Biochemist: Our target is a halobacterial output domain-containing protein from Natrialbaceae, possibly just one domain of it: MPASNGDSDDANESSVLERRYDERTTASIAVVESIAAAEGVDPTAIEDEYGATLLDSVDPKALDTLVGDGDGGGTVAVEFVFLDYRVRVDDAGRIRIFDDDR

The starting binder is a nanobody: EVQLLESGGGEVQPGGSLRLSCAASGFTFSKYGMSWYRQAPGKQREWVSTITRGGRTKYAESVKGRFTISRDNAKNTLYLQMSSLRAEDTAVYYCATIKPVFDDPFDPDSFYWGQGTLVTVKP

Computed backbone of the complex, before any changes:
């Protein structure tokens, strides 16, 4: 019987939000918008009220270069922590936000 | 299934007060920011107030100082305390939260909405 992990979905992960990005909204901008949406605030409040920028966690230009316009095959992914959210961005146009608030 | 159910609307005299409630179910309430919106007859739906999952509050300029948003995570309930009500506050009030999967945070279809509760401030 061929060996396969088959059930590799991690039942311990819970996503708070998932957002798509493309050439109209770069991955770096969409990440900030997604965190703002999870918090229920305008994206400008992230810097103005939380005192945080994405650069604190990942270089926005480097992120955008790695994942492009989100038209890839899903083989490239970047994961980082921003404002206590674990963020995963792939080159297939998906941003997933996880809340590991233990 | 996500449900948001507003209540507490009614008729009130100018200068009066009302407290709106929004009972939430079908999702982990404490993990999400919650908002109130309103829509007056013939007008677009407008943002009123937001409370983040951490309890930070924000208000539209037109209601600041008169409305107070709050939440009770143990009861899965969002509140809006309205005071010093004016005729221009007459509207259907909706509670809302962002859907876990969305494309555009400015698109109303990216949000879950309640059915609304009517607030009428009599002349």
């Amino acid at each position: 019987m061929p060996a396969s992990n088959g059930d590799s979905d991690d039942a311990n992960e819970s996503s708070v939000l998932e957002r798509r990005y493309d050439e109209r909204t770069t991955a770096s901008i969409a990440v900030v918008e997604s965190i703002a949406a999870a918090e229920g605030v305008d994206p400008t409040a992230i810097e103005d009220e939380y005192g945080a920028t994405l650069l604190d966690s990942v270089d926005p230009k480097a992120l955008d270069t790695l994942v492009g316009d989100g038209d890839g095959g899903g083989t490239v992914a970047v994961e980082f922590v921003f404002l206590d959210y674990r963020v995963r961005v792939d080159d297939a146009g998906r941003i997933r936000i996880f809340d590991d608030d233990r | 299934e996500v449900q948001l159910l507003e209540s507490g609307g009614g008729e009130v005299q100018p200068g009066g007060s009302l407290r709106l409630s929004c009972a939430a179910s079908g999702f982990t309430f404490s993990k999400y920011g919650m908002s109130w919106y309103r829509q007056a007859p013939g007008k677009q739906r407008e943002w009123v107030s937001t409370i983040t999952r951490g309890g930070r509050t924000k208000y539209a300029e037109s209601v600041k100082g008169r409305f107070t948003i709050s939440r009770d995570n143990a009861k899965n309930t969002l509140y809006l305390q309205m005071s010093s009500l004016r005729a221009e506050d007459t509207a259907v009030y909706y509670c809302a939260t962002i859907k876990p999967v969305f494309d555009d945070p400015f698109d109303p279809d990216s949000f879950y909405w309640g059915q609304g509760t009517l607030v009428t401030v009599k002349p």

Where is the site?

Structural biologist: It spans a target strand from Val16 to Arg20, a helix and loop running from Glu33 to Pro43, and nearby Glu49, Tyr50, Tyr85 and Asp99. Numbering is sequential along each chain, with no antibody scheme. Both the complexes and the binding outcomes are computed rather than measured.

Biochemist: Is the nanobody with R53Y and F102L an improvement or a regression?

Structural biologist: A predicted regression. CDR2 loses a positive charge and CDR3 an aromatic ring. Neither this design nor the start can be placed reliably on the target, so contacts offer no explanation.

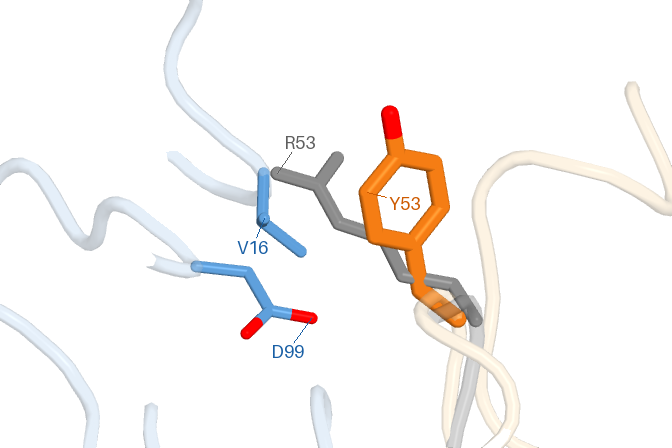
R53Y near target Val16 and Asp99, with the old binder laid onto the new pose, the old side chain gray, the new one orange and target residues blue. The close-ups each come from a single predicted structure, whose polar contacts are dashed; the text counts only contacts that most of the models share.

Biochemist: Do V101L and P105K improve or worsen binding?

Structural biologist: They worsen it, in the prediction. They enlarge one CDR3 side chain and swap a rigid proline for a flexible lysine. The binding geometry is still uncertain, leaving the cause open.

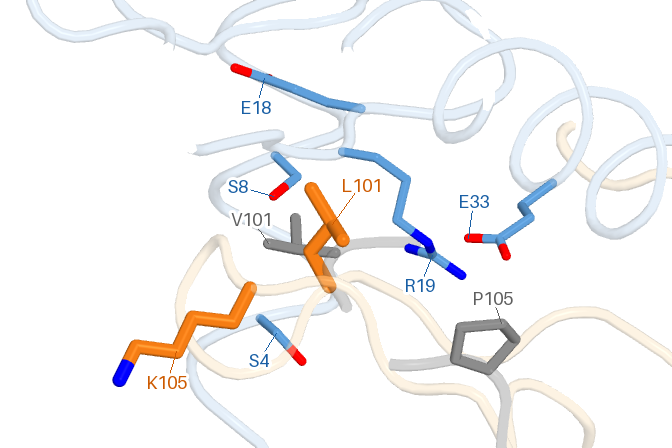
V101L and P105K, with target Glu18, Arg19 and Glu33.

Biochemist: Would G33A bind better or worse than the start?

Structural biologist: Better, as modelled, and it becomes the working design. The binder now takes a defined position, with Ala33 of CDR1 against target Glu39. The added methyl may fill a small gap, or alanine may steady a loop that glycine leaves flexible.

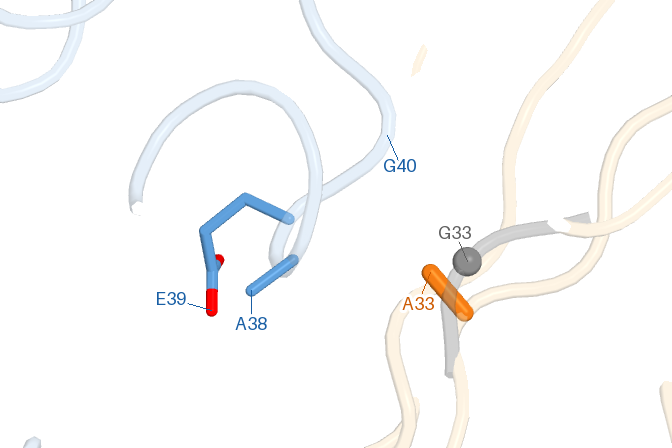
G33A, with target Ala38, Glu39 and Gly40.

Biochemist: Does adding V101Y and P105A make a stronger binder?

Structural biologist: No, it is predicted to be weaker. In the working design, Val101 grazes target Glu18 and Pro105 rests on target Glu33. Afterwards the placement is uncertain. Tyrosine's bulk or the loss of proline's rigidity could be responsible.

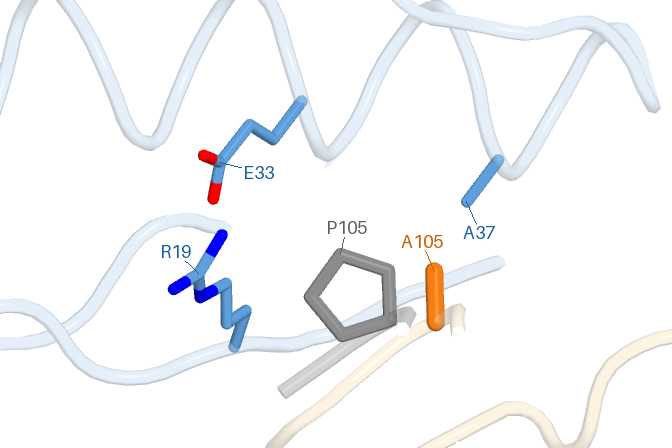
P105A, with target Arg19, Glu33 and Ala37.

Biochemist: Up, down or flat: binding after Y32R and V101Y?

Structural biologist: Sharply down, in the prediction. Tyr32 of CDR1 lies against target Val16 and hydrogen-bonds to its backbone, whereas the variant has no dependable fit. Arginine may replace that ring poorly, though V101Y could contribute too.

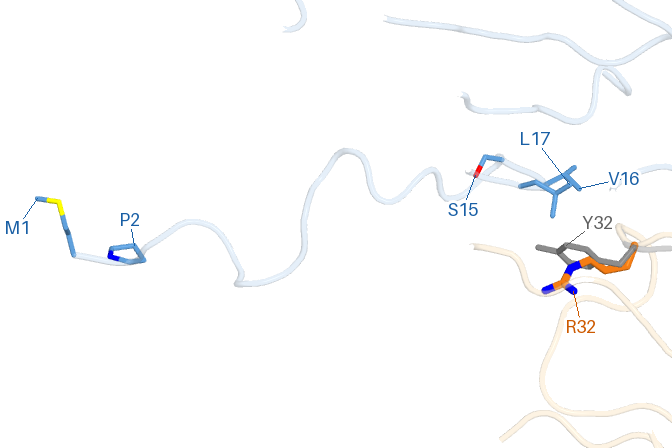
Y32R, with target Ser15, Val16 and Leu17.

Biochemist: Explain what D103E and D104T do.

Structural biologist: They impair predicted binding. In CDR3, Asp103 makes a backbone hydrogen bond to target Arg19, while Asp104 has no lasting partner. The variant cannot be positioned reliably. A changed loop shape is possible, but the contacts don't settle it.

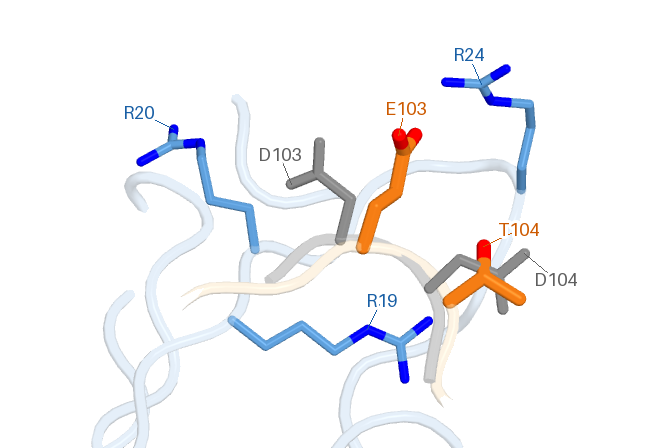
D103E and D104T, with target Arg19, Arg20 and Arg24.

Biochemist: Are K31L and T52S together an improvement or a regression?

Structural biologist: A predicted improvement, and both join the working design. In CDR1, Lys31 brushes target Ser14, Val16 and Asp99, and Leu31 still brushes the latter two. In CDR2, Thr52 sits against target Glu39, which Ser52 only grazes. Serine might relieve crowding, but such light contacts explain little, and neither substitution can take sole credit.

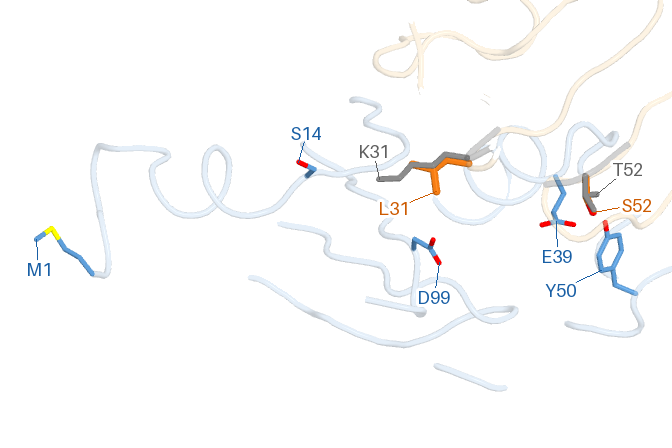
K31L and T52S, with target Ser14, Glu39 and Asp99.

Biochemist: Does P100V improve or worsen binding?

Structural biologist: It greatly worsens modelled binding. Pro100 of CDR3 shares a backbone-to-backbone hydrogen bond with target Glu18, and with valine no clear binding arrangement emerges. Valine offers the same carbonyl, so proline's ring probably matters by shaping the loop to meet the target strand.

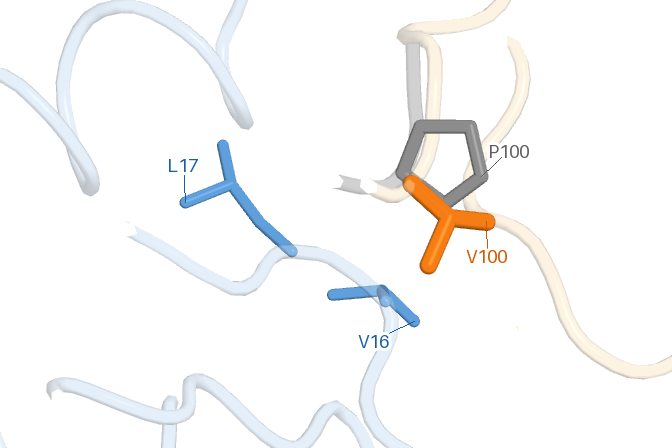
P100V, with target Val16 and Leu17.

Biochemist: Would L31R with P100R bind better or worse than the working design?

Structural biologist: Far worse, by prediction. Leu31's light contacts and Pro100's bond to target Glu18 give way to an uncertain placement. Losing the proline is the likelier cause, given the result with valine.

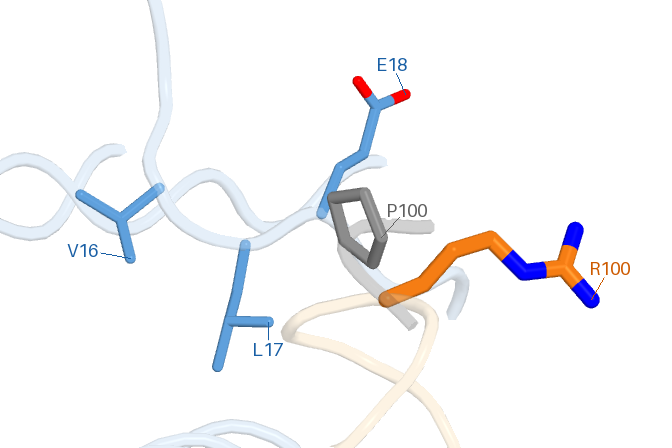
P100R laid onto the earlier design's pose, with target Val16, Leu17 and Glu18.

Biochemist: Is the design with K58H and F111Y a stronger binder?

Structural biologist: Yes, it is predicted to be much stronger, and both carry forward. Lys58 of CDR2 lies against target Val41 and Glu49, forming a salt bridge with the latter. His58 keeps the Val41 contact, settles against target Tyr50, and hydrogen-bonds to both Glu49 and Tyr50. A compact polar ring seems to suit this partly hydrophobic, partly polar patch. Position 111 in CDR3 has no persistent target contact with either side chain, though an indirect contribution remains possible.

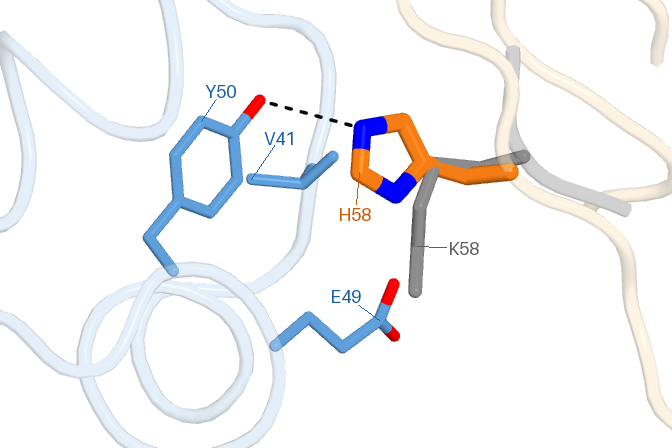
K58H, with target Val41, Glu49 and Tyr50.

Biochemist: Up, down or flat after L31N and Y32W?

Structural biologist: Computed binding is far down. Leu31 now rests on target Asp99, which Asn31 scarcely reaches. Trp32 spreads across target Pro2, Val16 and Leu17 but lacks Tyr32's hydrogen bond to the Val16 backbone. The broader contact apparently fails to make up for what is lost at the two positions.

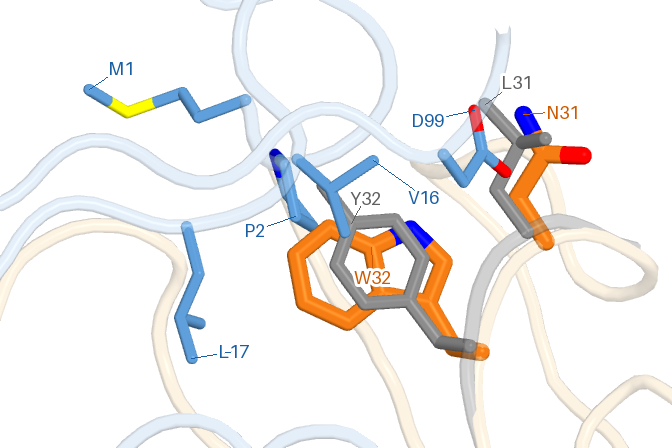
Y32W and L31N, with target Pro2, Val16, Leu17 and Asp99.

Biochemist: What do F102G and P105H do to binding?

Structural biologist: They are predicted to impair it. Phe102 nestles between the target's strand and helix, touching Leu17, Arg19, Ser34 and Ala37, and its backbone hydrogen-bonds to that of Glu18. Glycine merely skims Glu18 and Arg19. His105 also loses proline's faint contacts with target Arg19, Glu33 and Ala37. Hydrogen bonds appear from binder Arg53 to the target Asp84 backbone, and from the backbones of binder Lys99 and Pro100 to Arg19, but seemingly cannot compensate.

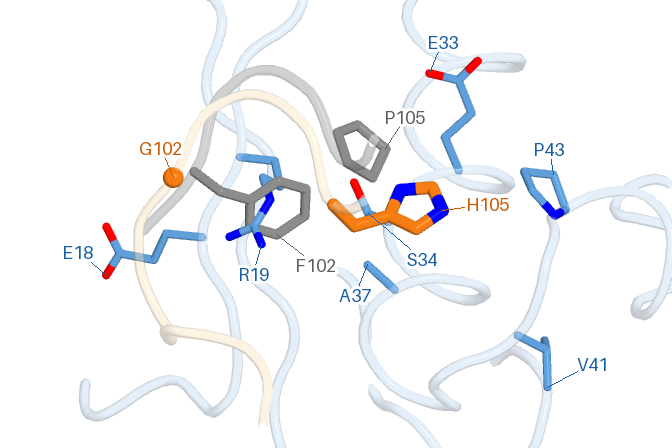
F102G and P105H, with target Glu18, Arg19, Glu33, Ser34 and Ala37.

Biochemist: Is S52R with K99L an improvement or a regression?

Structural biologist: A large predicted regression. Ser52 lightly touches target Glu39, as Lys99 of CDR3 does target Leu17, and the variant finds no convincing fit. Arginine may be too bulky despite the nearby acid, or Lys99 may support its loop.

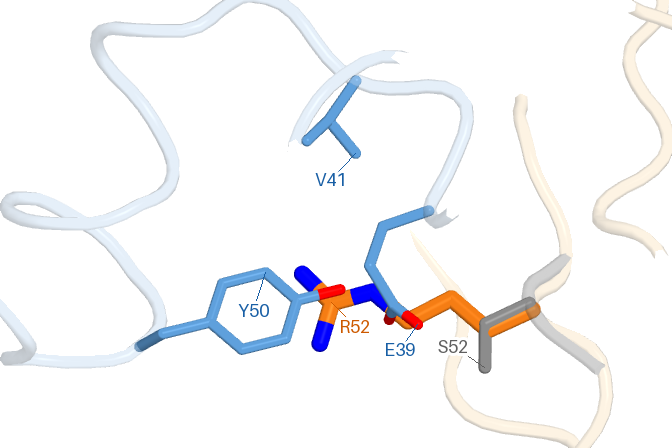
S52R laid onto the earlier design's pose, with target Glu39, Val41 and Tyr50.

Biochemist: Can you tell me whether D103Y improves or worsens binding?

Structural biologist: It worsens predicted binding severely. Where Asp103 makes a backbone hydrogen bond to target Arg19, Tyr103 lies against target Leu17, Arg19 and Ala37 and pairs with the Glu18 backbone. Meanwhile binder Phe102 loses its packing against Leu17, Arg19 and Ser34, suggesting that the new ring displaces it and shifts the loop. Binder Arg53 gains a bond to the target Asp84 backbone and Pro105 leans on Arg19, without rescuing the design.

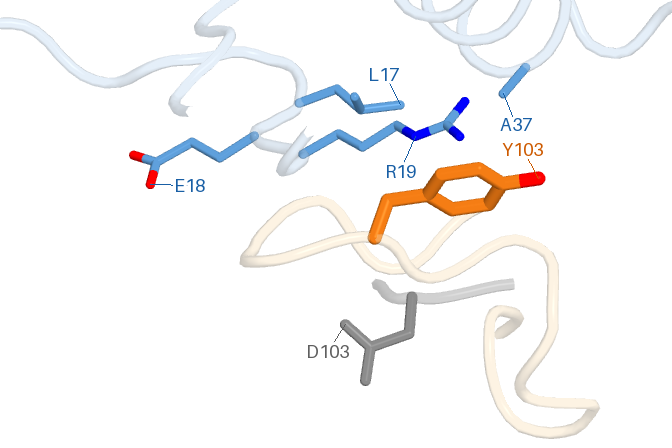
D103Y, with the old binder laid onto the new pose, beside target Leu17, Glu18, Arg19 and Ala37.

Biochemist: Would S35Y with F102V bind better or worse?

Structural biologist: Worse, as computed. Ser35 of CDR1 just reaches target Gly40, while Tyr35 covers it and hydrogen-bonds to the target Ala37 backbone. Val102 keeps the contacts with the target strand but loses Ser34 and Ala37 on the helix. Binder Ile98 also loses Ala37, although Arg53 again gains its Asp84 bond. Valine may be too short to span the gap, or Tyr35 may crowd its neighbours.

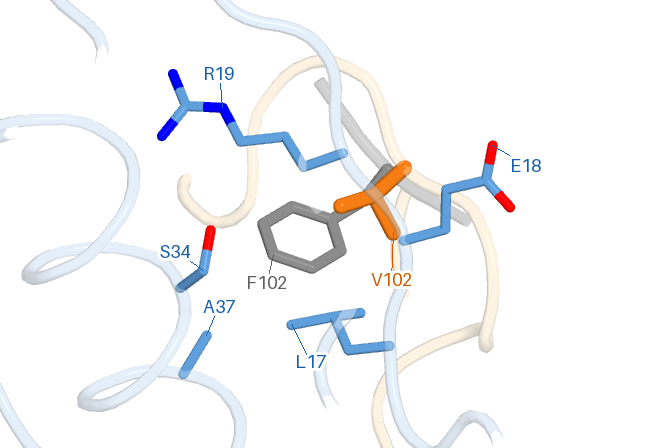
F102V, with target Leu17, Glu18, Arg19, Ser34 and Ala37.

Biochemist: Does L31R alone give a stronger binder?

Structural biologist: No, it is expected to bind about as well, so Leu31 stays. Leucine simply rests on target Asp99. Arginine forms a salt bridge there, hydrogen-bonds to target Ser14 and lies against Val16. The cost of desolvating and ordering a long charged side chain may cancel those gains. This also points to P100R as the problem in the earlier pair.

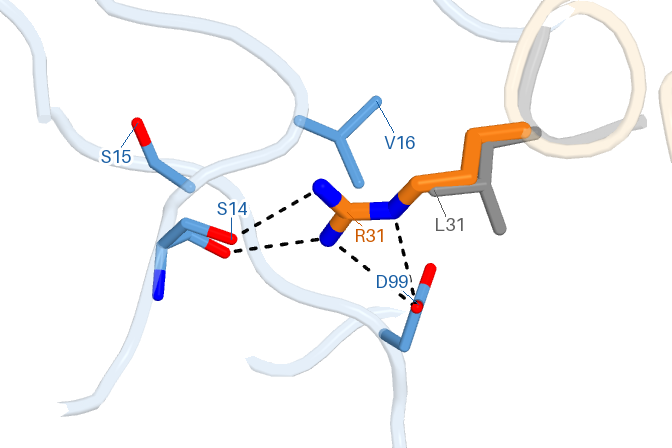
L31R, with target Ser14, Val16 and Asp99.

Biochemist: Which design is best overall?

Structural biologist: The one carrying G33A, K31L, T52S, K58H and F111Y. It has a confidently modelled interface and is predicted to bind far better than the start: EVQLLESGGGEVQPGGSLRLSCAASGFTFSLYAMSWYRQAPGKQREWVSTISRGGRTHYAESVKGRFTISRDNAKNTLYLQMSSLRAEDTAVYYCATIKPVFDDPFDPDSYYWGQGTLVTVKP

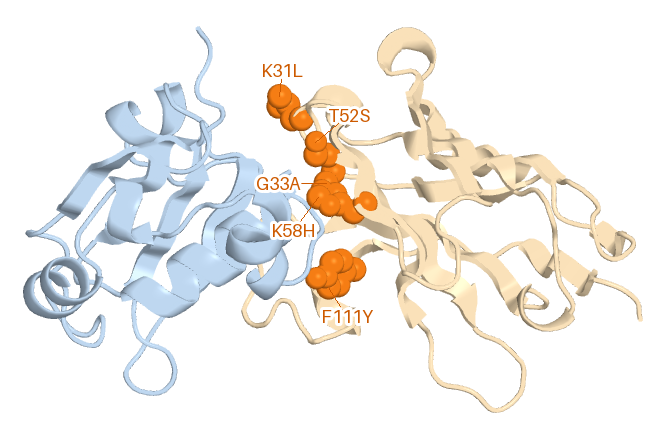
The whole final complex, with the target pale blue, the binder pale orange and side chains that differ from the start as orange spheres.

Biochemist: So what does this target want from a binder?

Structural biologist: The predictions favor a CDR3 whose backbone pairs with the target strand at Glu18, with proline at 100 and a phenylalanine at 102 bridging strand and helix. Hydrophobic Ile98 meets target Leu17 and Ala37, and Phe106 meets Glu33 and Pro43, though neither is varied here.

In CDR1, they favor tyrosine at 32 for packing and hydrogen bonding at target Val16, and alanine over glycine at 33. Position 31 accepts leucine or arginine.

In CDR2, the favored combination has a small serine at 52 and histidine at 58, the latter facing target Val41, Glu49 and Tyr50. Binder Arg53 supplies a positive charge for target Asp99, while Thr50 and Arg56 hydrogen-bond to the target backbone at Gly40 and Glu49, respectively.

The predictions argue most directly against replacing Pro100 or putting a competing aromatic ring at 103. Paired substitutions also caution against shrinking Phe102 or replacing Tyr32 or Pro105. Extra contacts seem to be a poor trade when they disturb the fit along the target's strand and helix.